# Fitting a nanobody to a DUF5615 protein

How can one binder surface satisfy both charged and greasy neighbours? This site on a DUF5615 domain-containing protein from the Terrabacteria group mixes acidic and basic side chains with methionine, leucine and phenylalanine. Covering nonpolar groups is generally favourable, but covered charges need partners to replace the water they lose.

Target sequence: MSRPLLLDEMLSQRIAGQLGERGHDVRCVVTESTLLALPDDQLLAEATRHGRALVTLNIKDFARLDTQYRADGRSHAGIVFVSTKAFPQDSRFVGAVVGALDKLLHEPDRLGPDLVLFLQR

Starting nanobody (VHH): QLQLVESGGGLVQAGGSLRLSCTASGSPATMGWFRQGPGKEREFVAYINLIKGRTYYADSVKGRFTISRDNAKNTLYLQMNSLKSEDTAVYYCAADIFPISDYADVWGKGTRVTVSS

Predicted complex (target, then binder):
Amino acid sequence: MSRPLLLDEMLSQRIAGQLGERGHDVRCVVTESTLLALPDDQLLAEATRHGRALVTLNIKDFARLDTQYRADGRSHAGIVFVSTKAFPQDSRFVGAVVGALDKLLHEPDRLGPDLVLFLQR
Amino acid sequence: QLQLVESGGGLVQAGGSLRLSCTASGSPATMGWFRQGPGKEREFVAYINLIKGRTYYADSVKGRFTISRDNAKNTLYLQMNSLKSEDTAVYYCAADIFPISDYADVWGKGTRVTVSS
Repeated sequence: MSRPLLLDEMLSQRIAGQLGERGHDVRCVVTESTLLALPDDQLLAEATRHGRALVTLNIKDFARLDTQYRADGRSHAGIVFVSTKAFPQDSRFVGAVVGALDKLLHEPDRLGPDLVLFLQR
Repeated sequence: QLQLVESGGGLVQAGGSLRLSCTASGSPATMGWFRQGPGKEREFVAYINLIKGRTYYADSVKGRFTISRDNAKNTLYLQMNSLKSEDTAVYYCAADIFPISDYADVWGKGTRVTVSS
């Protein structure tokens, strides 16, 4: 019953796999060549069409898209930012992100349409 | 079977520059560079999506390193400028990359870069 996710190309399919083992519906861009080719605006639109919150390290570009959506009266299914300050790019990254996303997905009011948040450890 | 061959490593003084090359025998969708310094875990350095041209860099190298490719030669480059002693490492070319998890399907053998002060 957790919100389905789409992981952008910077996030490993190992994250999707481990979350799937915990009962979450998670797709990832890196294993789907059609999604790997999409520009950011089309990727957000694709995630939105399937009710998926987008998880990304590309904070600047997707924050700009969120601002555009709000200005245009458009809706998305949610955006989760992963900061390298909170999640350093080391061997613990996958485990830390899996744990944080699993916790977030058990908090039903934190993630949903038009909600934007930074993932916390 | 995809093969990756790196070249361009060597000894350089701090502040100097090097360009690493990686020749691929096929056409992977994503490529990049990882490195492993003395006594350290392997870490992500740079990534390129060869379909749409998206690049991404580790925070430690951003603004100093540039990943690029020569489409005609199927060759990936890493231009390393303003080198620091902490950049000393074996640099690995990789393909079919999942950049933040230090995972890739195909790895080169590596090329050593030593930055002296």

Numbering is sequential along each chain, not by an antibody scheme. Every mutation is in the binder, and each design is compared with the template, the best design so far. All structures and binding effects here are computed, not measured.

## 1. S101→Y

Q: Does S101→Y make this nanobody a weaker binder?

A: Yes, far weaker, by prediction. Serine only grazes the target's S12, R14 and V94, and with tyrosine no reliable binding pose emerges. The ring may be too bulky here, and the template keeps serine.

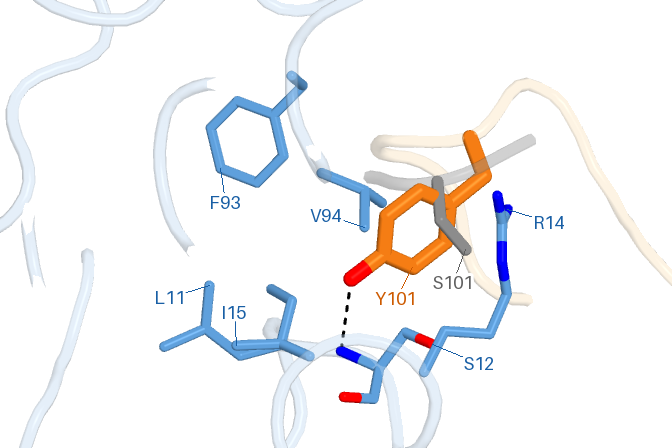
S101→Y near target S12, R14, F93 and V94, with the old side chain gray, the new one orange and target residues blue. Here and below, any dashes link polar atoms that lie close in one sampled model; the text goes by what most predictions agree on, which may be fewer bonds.

## 2. I100→L

Q: Would I100→L be a step backward?

A: No, the prediction is more like standing still. Leucine keeps isoleucine's contacts with target L57, Q89 and F93 but loses M10. Either isomer seems to suit this largely nonpolar patch, and the template is unchanged.

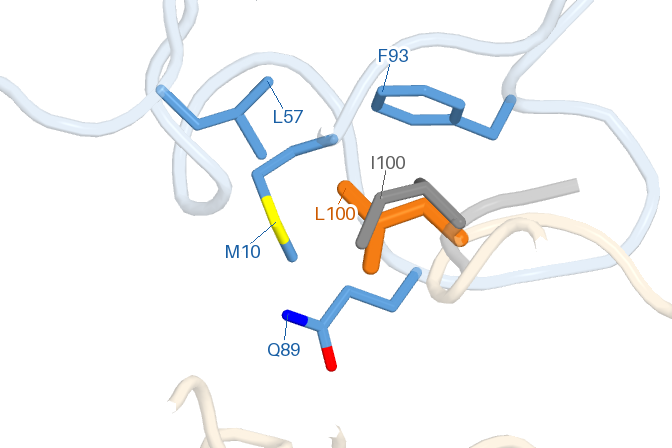
I100→L with target M10, L57, Q89 and F93.

## 3. D102→G

Q: Is D102→G positive, negative or null for affinity?

A: Null, most likely, as computed. Neither residue holds a lasting contact with the target. Binder I51 slips off target L36 at no evident cost, and aspartate stays.

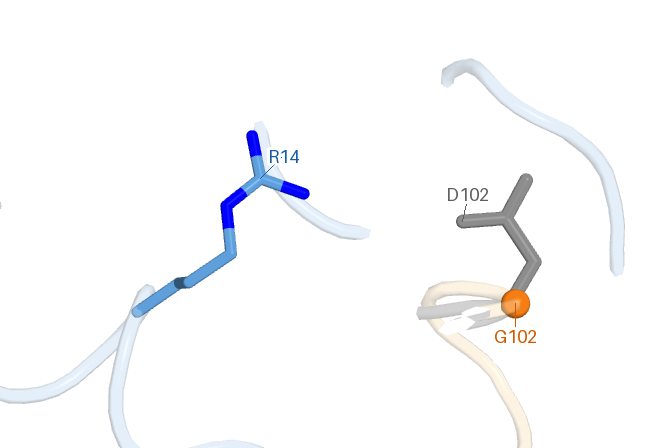
D102→G with target R14.

## 4. R54→Y

Q: Would ordering R54→Y give me a better binder than I have now?

A: No, a much worse one is expected. Arginine forms salt bridges with target E9 and D40, whereas the tyrosine design cannot be placed with confidence. Those acids probably need a positive partner, so arginine remains.

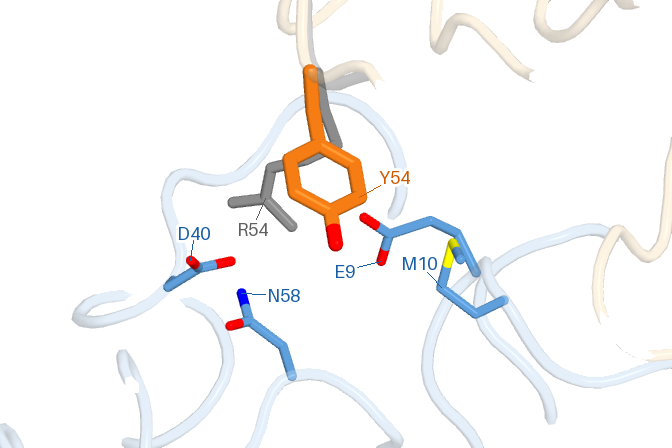
R54→Y with target E9, M10, D40 and N58.

## 5. T30→A

Q: Quick sanity check on T30→A: gain, loss or wash?

A: A large predicted loss. Threonine merely brushes target L36, yet the alanine design finds no convincing fit. So light a contact does not explain the result. The template keeps threonine.

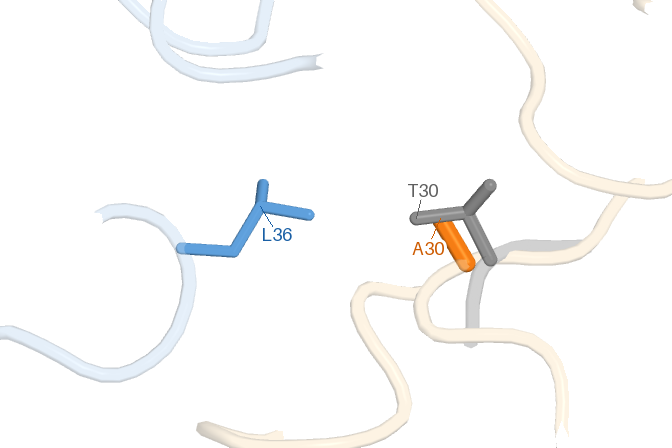
T30→A with target L36.

## 6. Y47→E

Q: Does Y47→E weaken binding?

A: Yes, modelled binding is far weaker. Tyrosine hydrogen-bonds to target E9 and lies against E9 and M10, while glutamate leaves the pose uncertain. Removing the ring and setting one acid beside another are both plausible causes. Tyrosine stays.

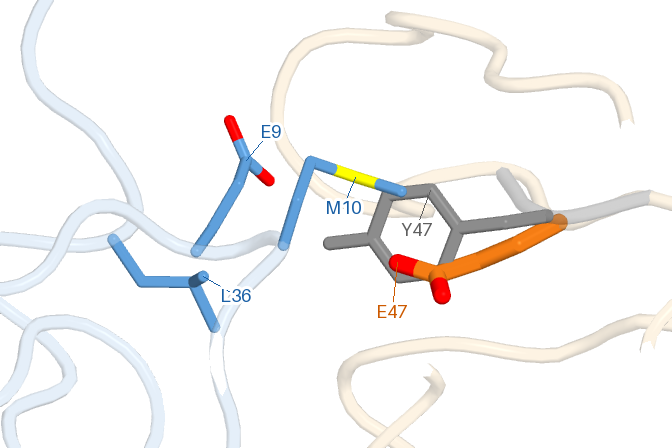
Y47→E, laid onto the template's pose, with target E9, M10 and L36.

## 7. F98→Q

Q: Would F98→Q set this binder back?

A: No, it is a predicted step forward. Like phenylalanine, glutamine rests against target S12, Q13 and V30, and it adds a hydrogen bond to the Q13 backbone. An amide appears to suit this partly polar spot, even though contacts from binder I51 to target L36 and from binder I100 to target M10 drop away. This design becomes the template.

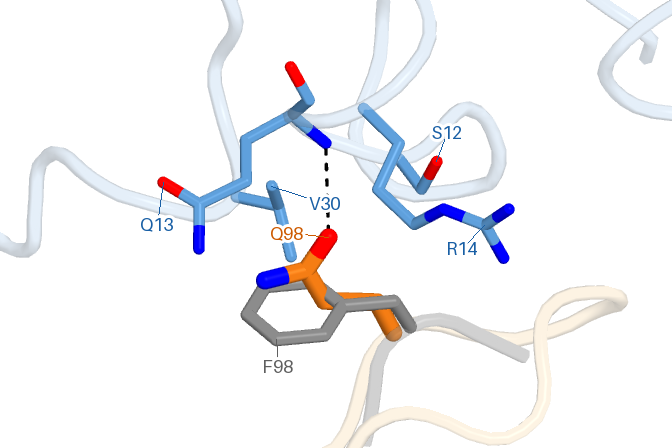
F98→Q with target S12, Q13, R14 and V30.

## 8. S101→D

Q: How does S101→D rate for affinity: positive, negative or null?

A: Negative, by prediction. Where serine hardly meets the target, aspartate hydrogen-bonds to target S12 and leans on R14, forming a salt bridge. However, binder D59 loses its backbone hydrogen bond to target Q89. That loss, or the cost of stripping water from a charge, may outweigh the new bonds. Serine is retained.

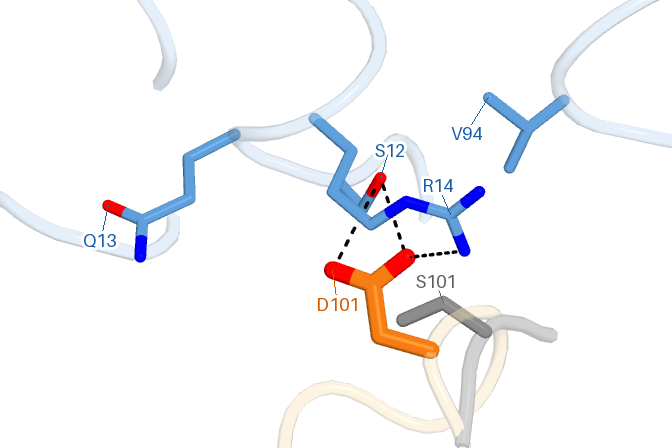
S101→D with target S12, Q13, R14 and V94.

## 9. Y47→R

Q: If I order Y47→R, do I get a better binder?

A: No, the computed result is far worse. Arginine could in principle pair with target E9, but no dependable pose replaces tyrosine's contacts with E9 and M10. Since both charges fail here, the neutral ring and its hydroxyl are probably what matters, and the template keeps them.

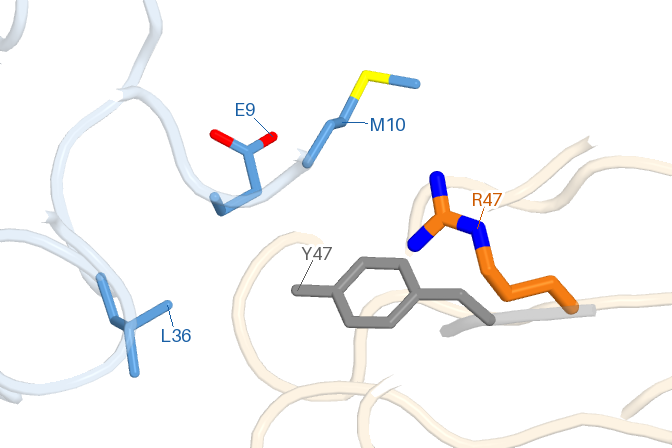
Y47→R with target E9, M10 and L36.

## 10. A29→V and I97→P

Q: A29→V together with I97→P: gain, loss or wash?

A: A predicted gain. Valine settles against target L36, which alanine only skims, while position 97 makes no steady contact before or after. Elsewhere, binder F44 meets target M10, binder K52 bridges to target D40, and binder Y56 reaches target E9. Valine may improve packing and proline may stiffen its loop, but their effects cannot be separated. Both enter the template.

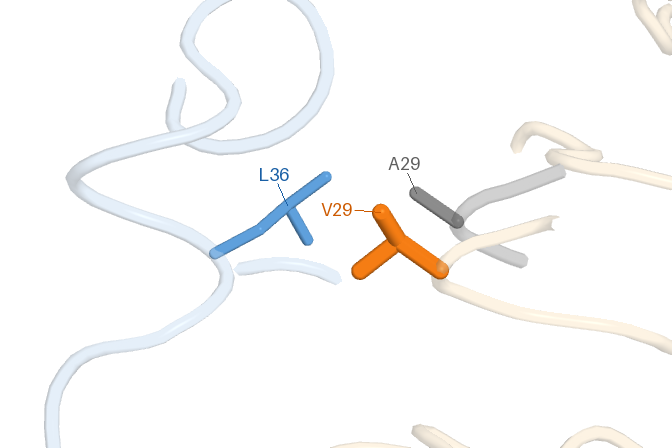
A29→V with target L36.

## 11. Q98→F and I100→L

Q: Do Q98→F and I100→L together make a weaker binder?

A: Yes, weaker as modelled. Phenylalanine touches target S12, Q13 and V30 but gives up the hydrogen bond to the Q13 backbone. Leucine matches isoleucine's contacts with target M10, Q89 and F93. Designs 2 and 7 point to position 98 as the likelier cause. Neither mutation is kept.

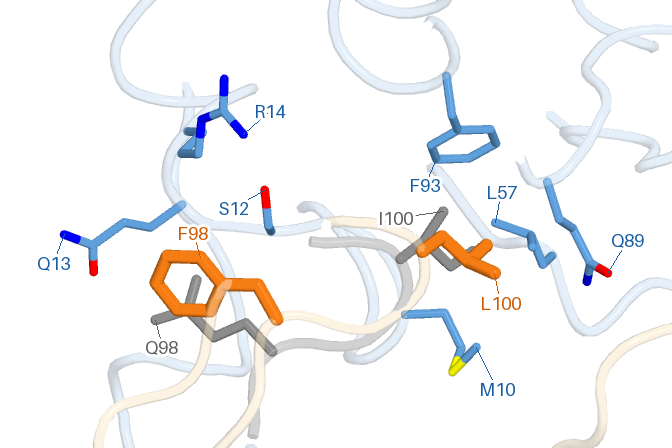
Q98→F and I100→L with target M10, S12, Q13, Q89 and F93.

## 12. P99→L

Q: Would P99→L be a step backward?

A: Yes, predicted binding worsens. Both residues sit against target M10, so the contacts offer no explanation. Proline, which stays, may help by holding the loop in shape.

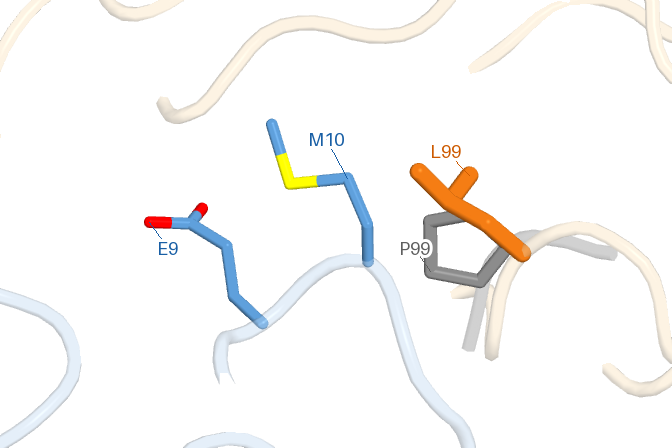
P99→L with target E9 and M10.

## 13. K52→L

Q: For affinity, is K52→L positive, negative or null?

A: Positive, the prediction says. Lysine's salt bridges to target E9 and D40 and its hydrogen bond to the L38 backbone give way to leucine's packing against target A37 and P39. Binder T30 also closes onto target L36. With binder R54 already serving both acids, nonpolar contact may be worth more than a second charge. Leucine joins the template.

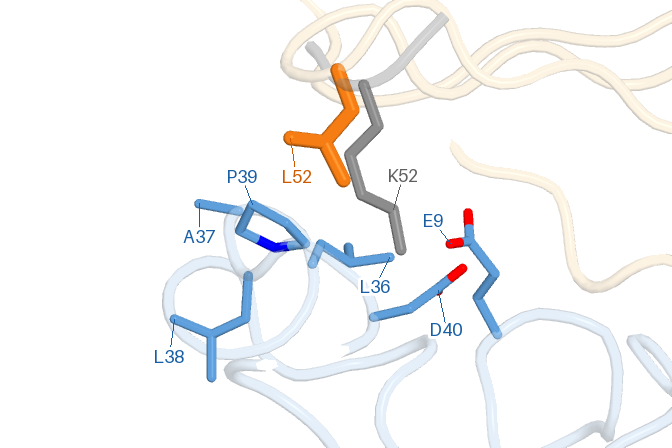
K52→L with target E9, A37, L38, P39 and D40.

## 14. Y56→K

Q: Would ordering Y56→K improve on what I have?

A: No, expect a far worse binder. Tyrosine covers target E9 and M10, whereas lysine touches only M10 and forms no salt bridge. A new contact from binder L52 to target L38 does not compensate. The ring's broad face probably matters, and tyrosine stays.

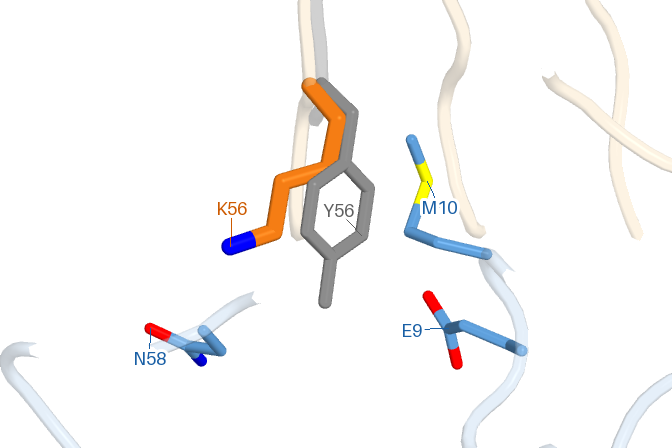
Y56→K with target E9, M10 and N58.

## 15. I100→L

Q: Quick check on I100→L in the current template: gain, loss or wash?

A: A computed wash. Both isomers nestle against target M10, Q89 and F93. A salt bridge appears between binder D102 and target R14 without evident benefit, so isoleucine remains.

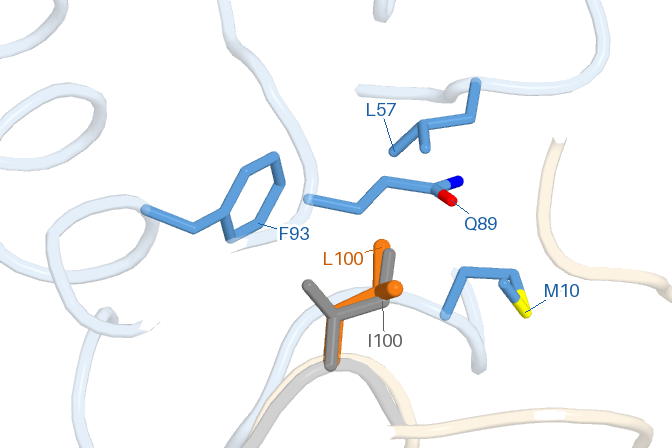
I100→L with target M10, L57, Q89 and F93.

## 16. N49→G and S101→N

Q: Does combining N49→G with S101→N weaken the binder?

A: Yes, it is predicted to be far weaker. In the template, N49 hydrogen-bonds to target E9 and the L36 backbone, and S101 lightly touches target S12. The new design has no trustworthy pose. Lost hydrogen bonds, crowding at 101 or both could be responsible, and neither mutation is carried forward.

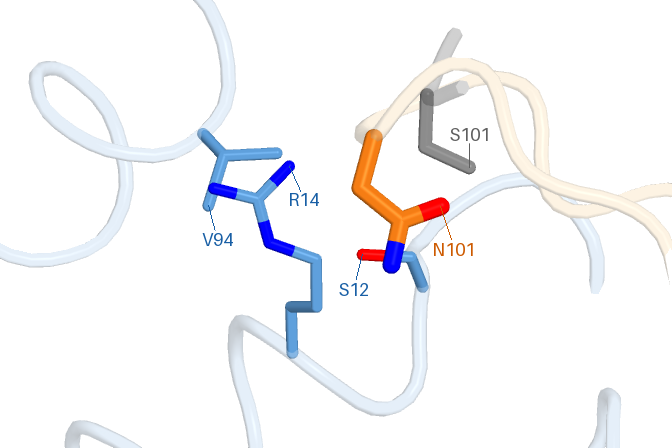
S101→N, laid onto the template's pose, with target S12, R14 and V94.

## What this target wants

The best overall is design 13, carrying A29→V, K52→L, I97→P and F98→Q. It is predicted to bind far better than the starting nanobody, with a confidently modelled interface.

Final sequence: QLQLVESGGGLVQAGGSLRLSCTASGSPVTMGWFRQGPGKEREFVAYINLILGRTYYADSVKGRFTISRDNAKNTLYLQMNSLKSEDTAVYYCAADPQPISDYADVWGKGTRVTVSS

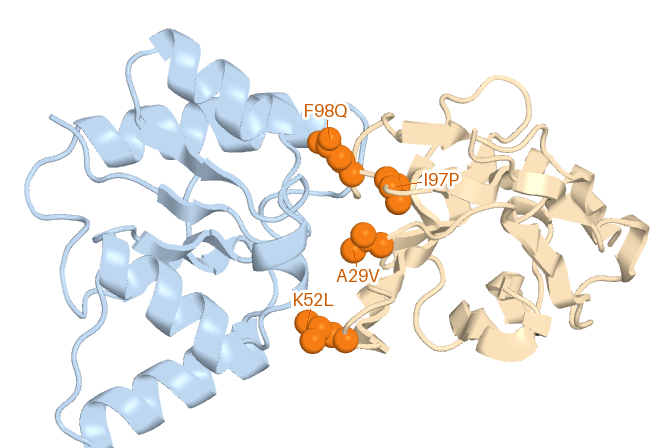
The whole final complex, with the target pale blue, the binder pale orange and side chains that differ from the start as orange spheres.

The predictions favour a binder organised around target E9 and M10. Binder R54 supplies a positive charge for target E9 and D40, binder Y47 and N49 hydrogen-bond to E9, and binder F44, Y56, P99 and I100 surround M10. Position 100 accepts isoleucine or leucine.

Around that core, they favour nonpolar side chains at binder 51 and 52 against target A37 and P39, and threonine at binder 30 beside target L36. Binder V29 also meets L36, though its benefit is seen only together with P97. Binder Q98 offers an amide to the target's Q13 backbone, and binder D59 hydrogen-bonds to target T84 and Q89.

They disfavour charged replacements for the binder's tyrosines at 47 and 56, tyrosine at 54, alanine at 30, leucine at 99, and the larger side chains tried at 101. An extra salt bridge is no guarantee of better predicted binding: where the target's charges already have a partner, a well-placed nonpolar side chain may do more.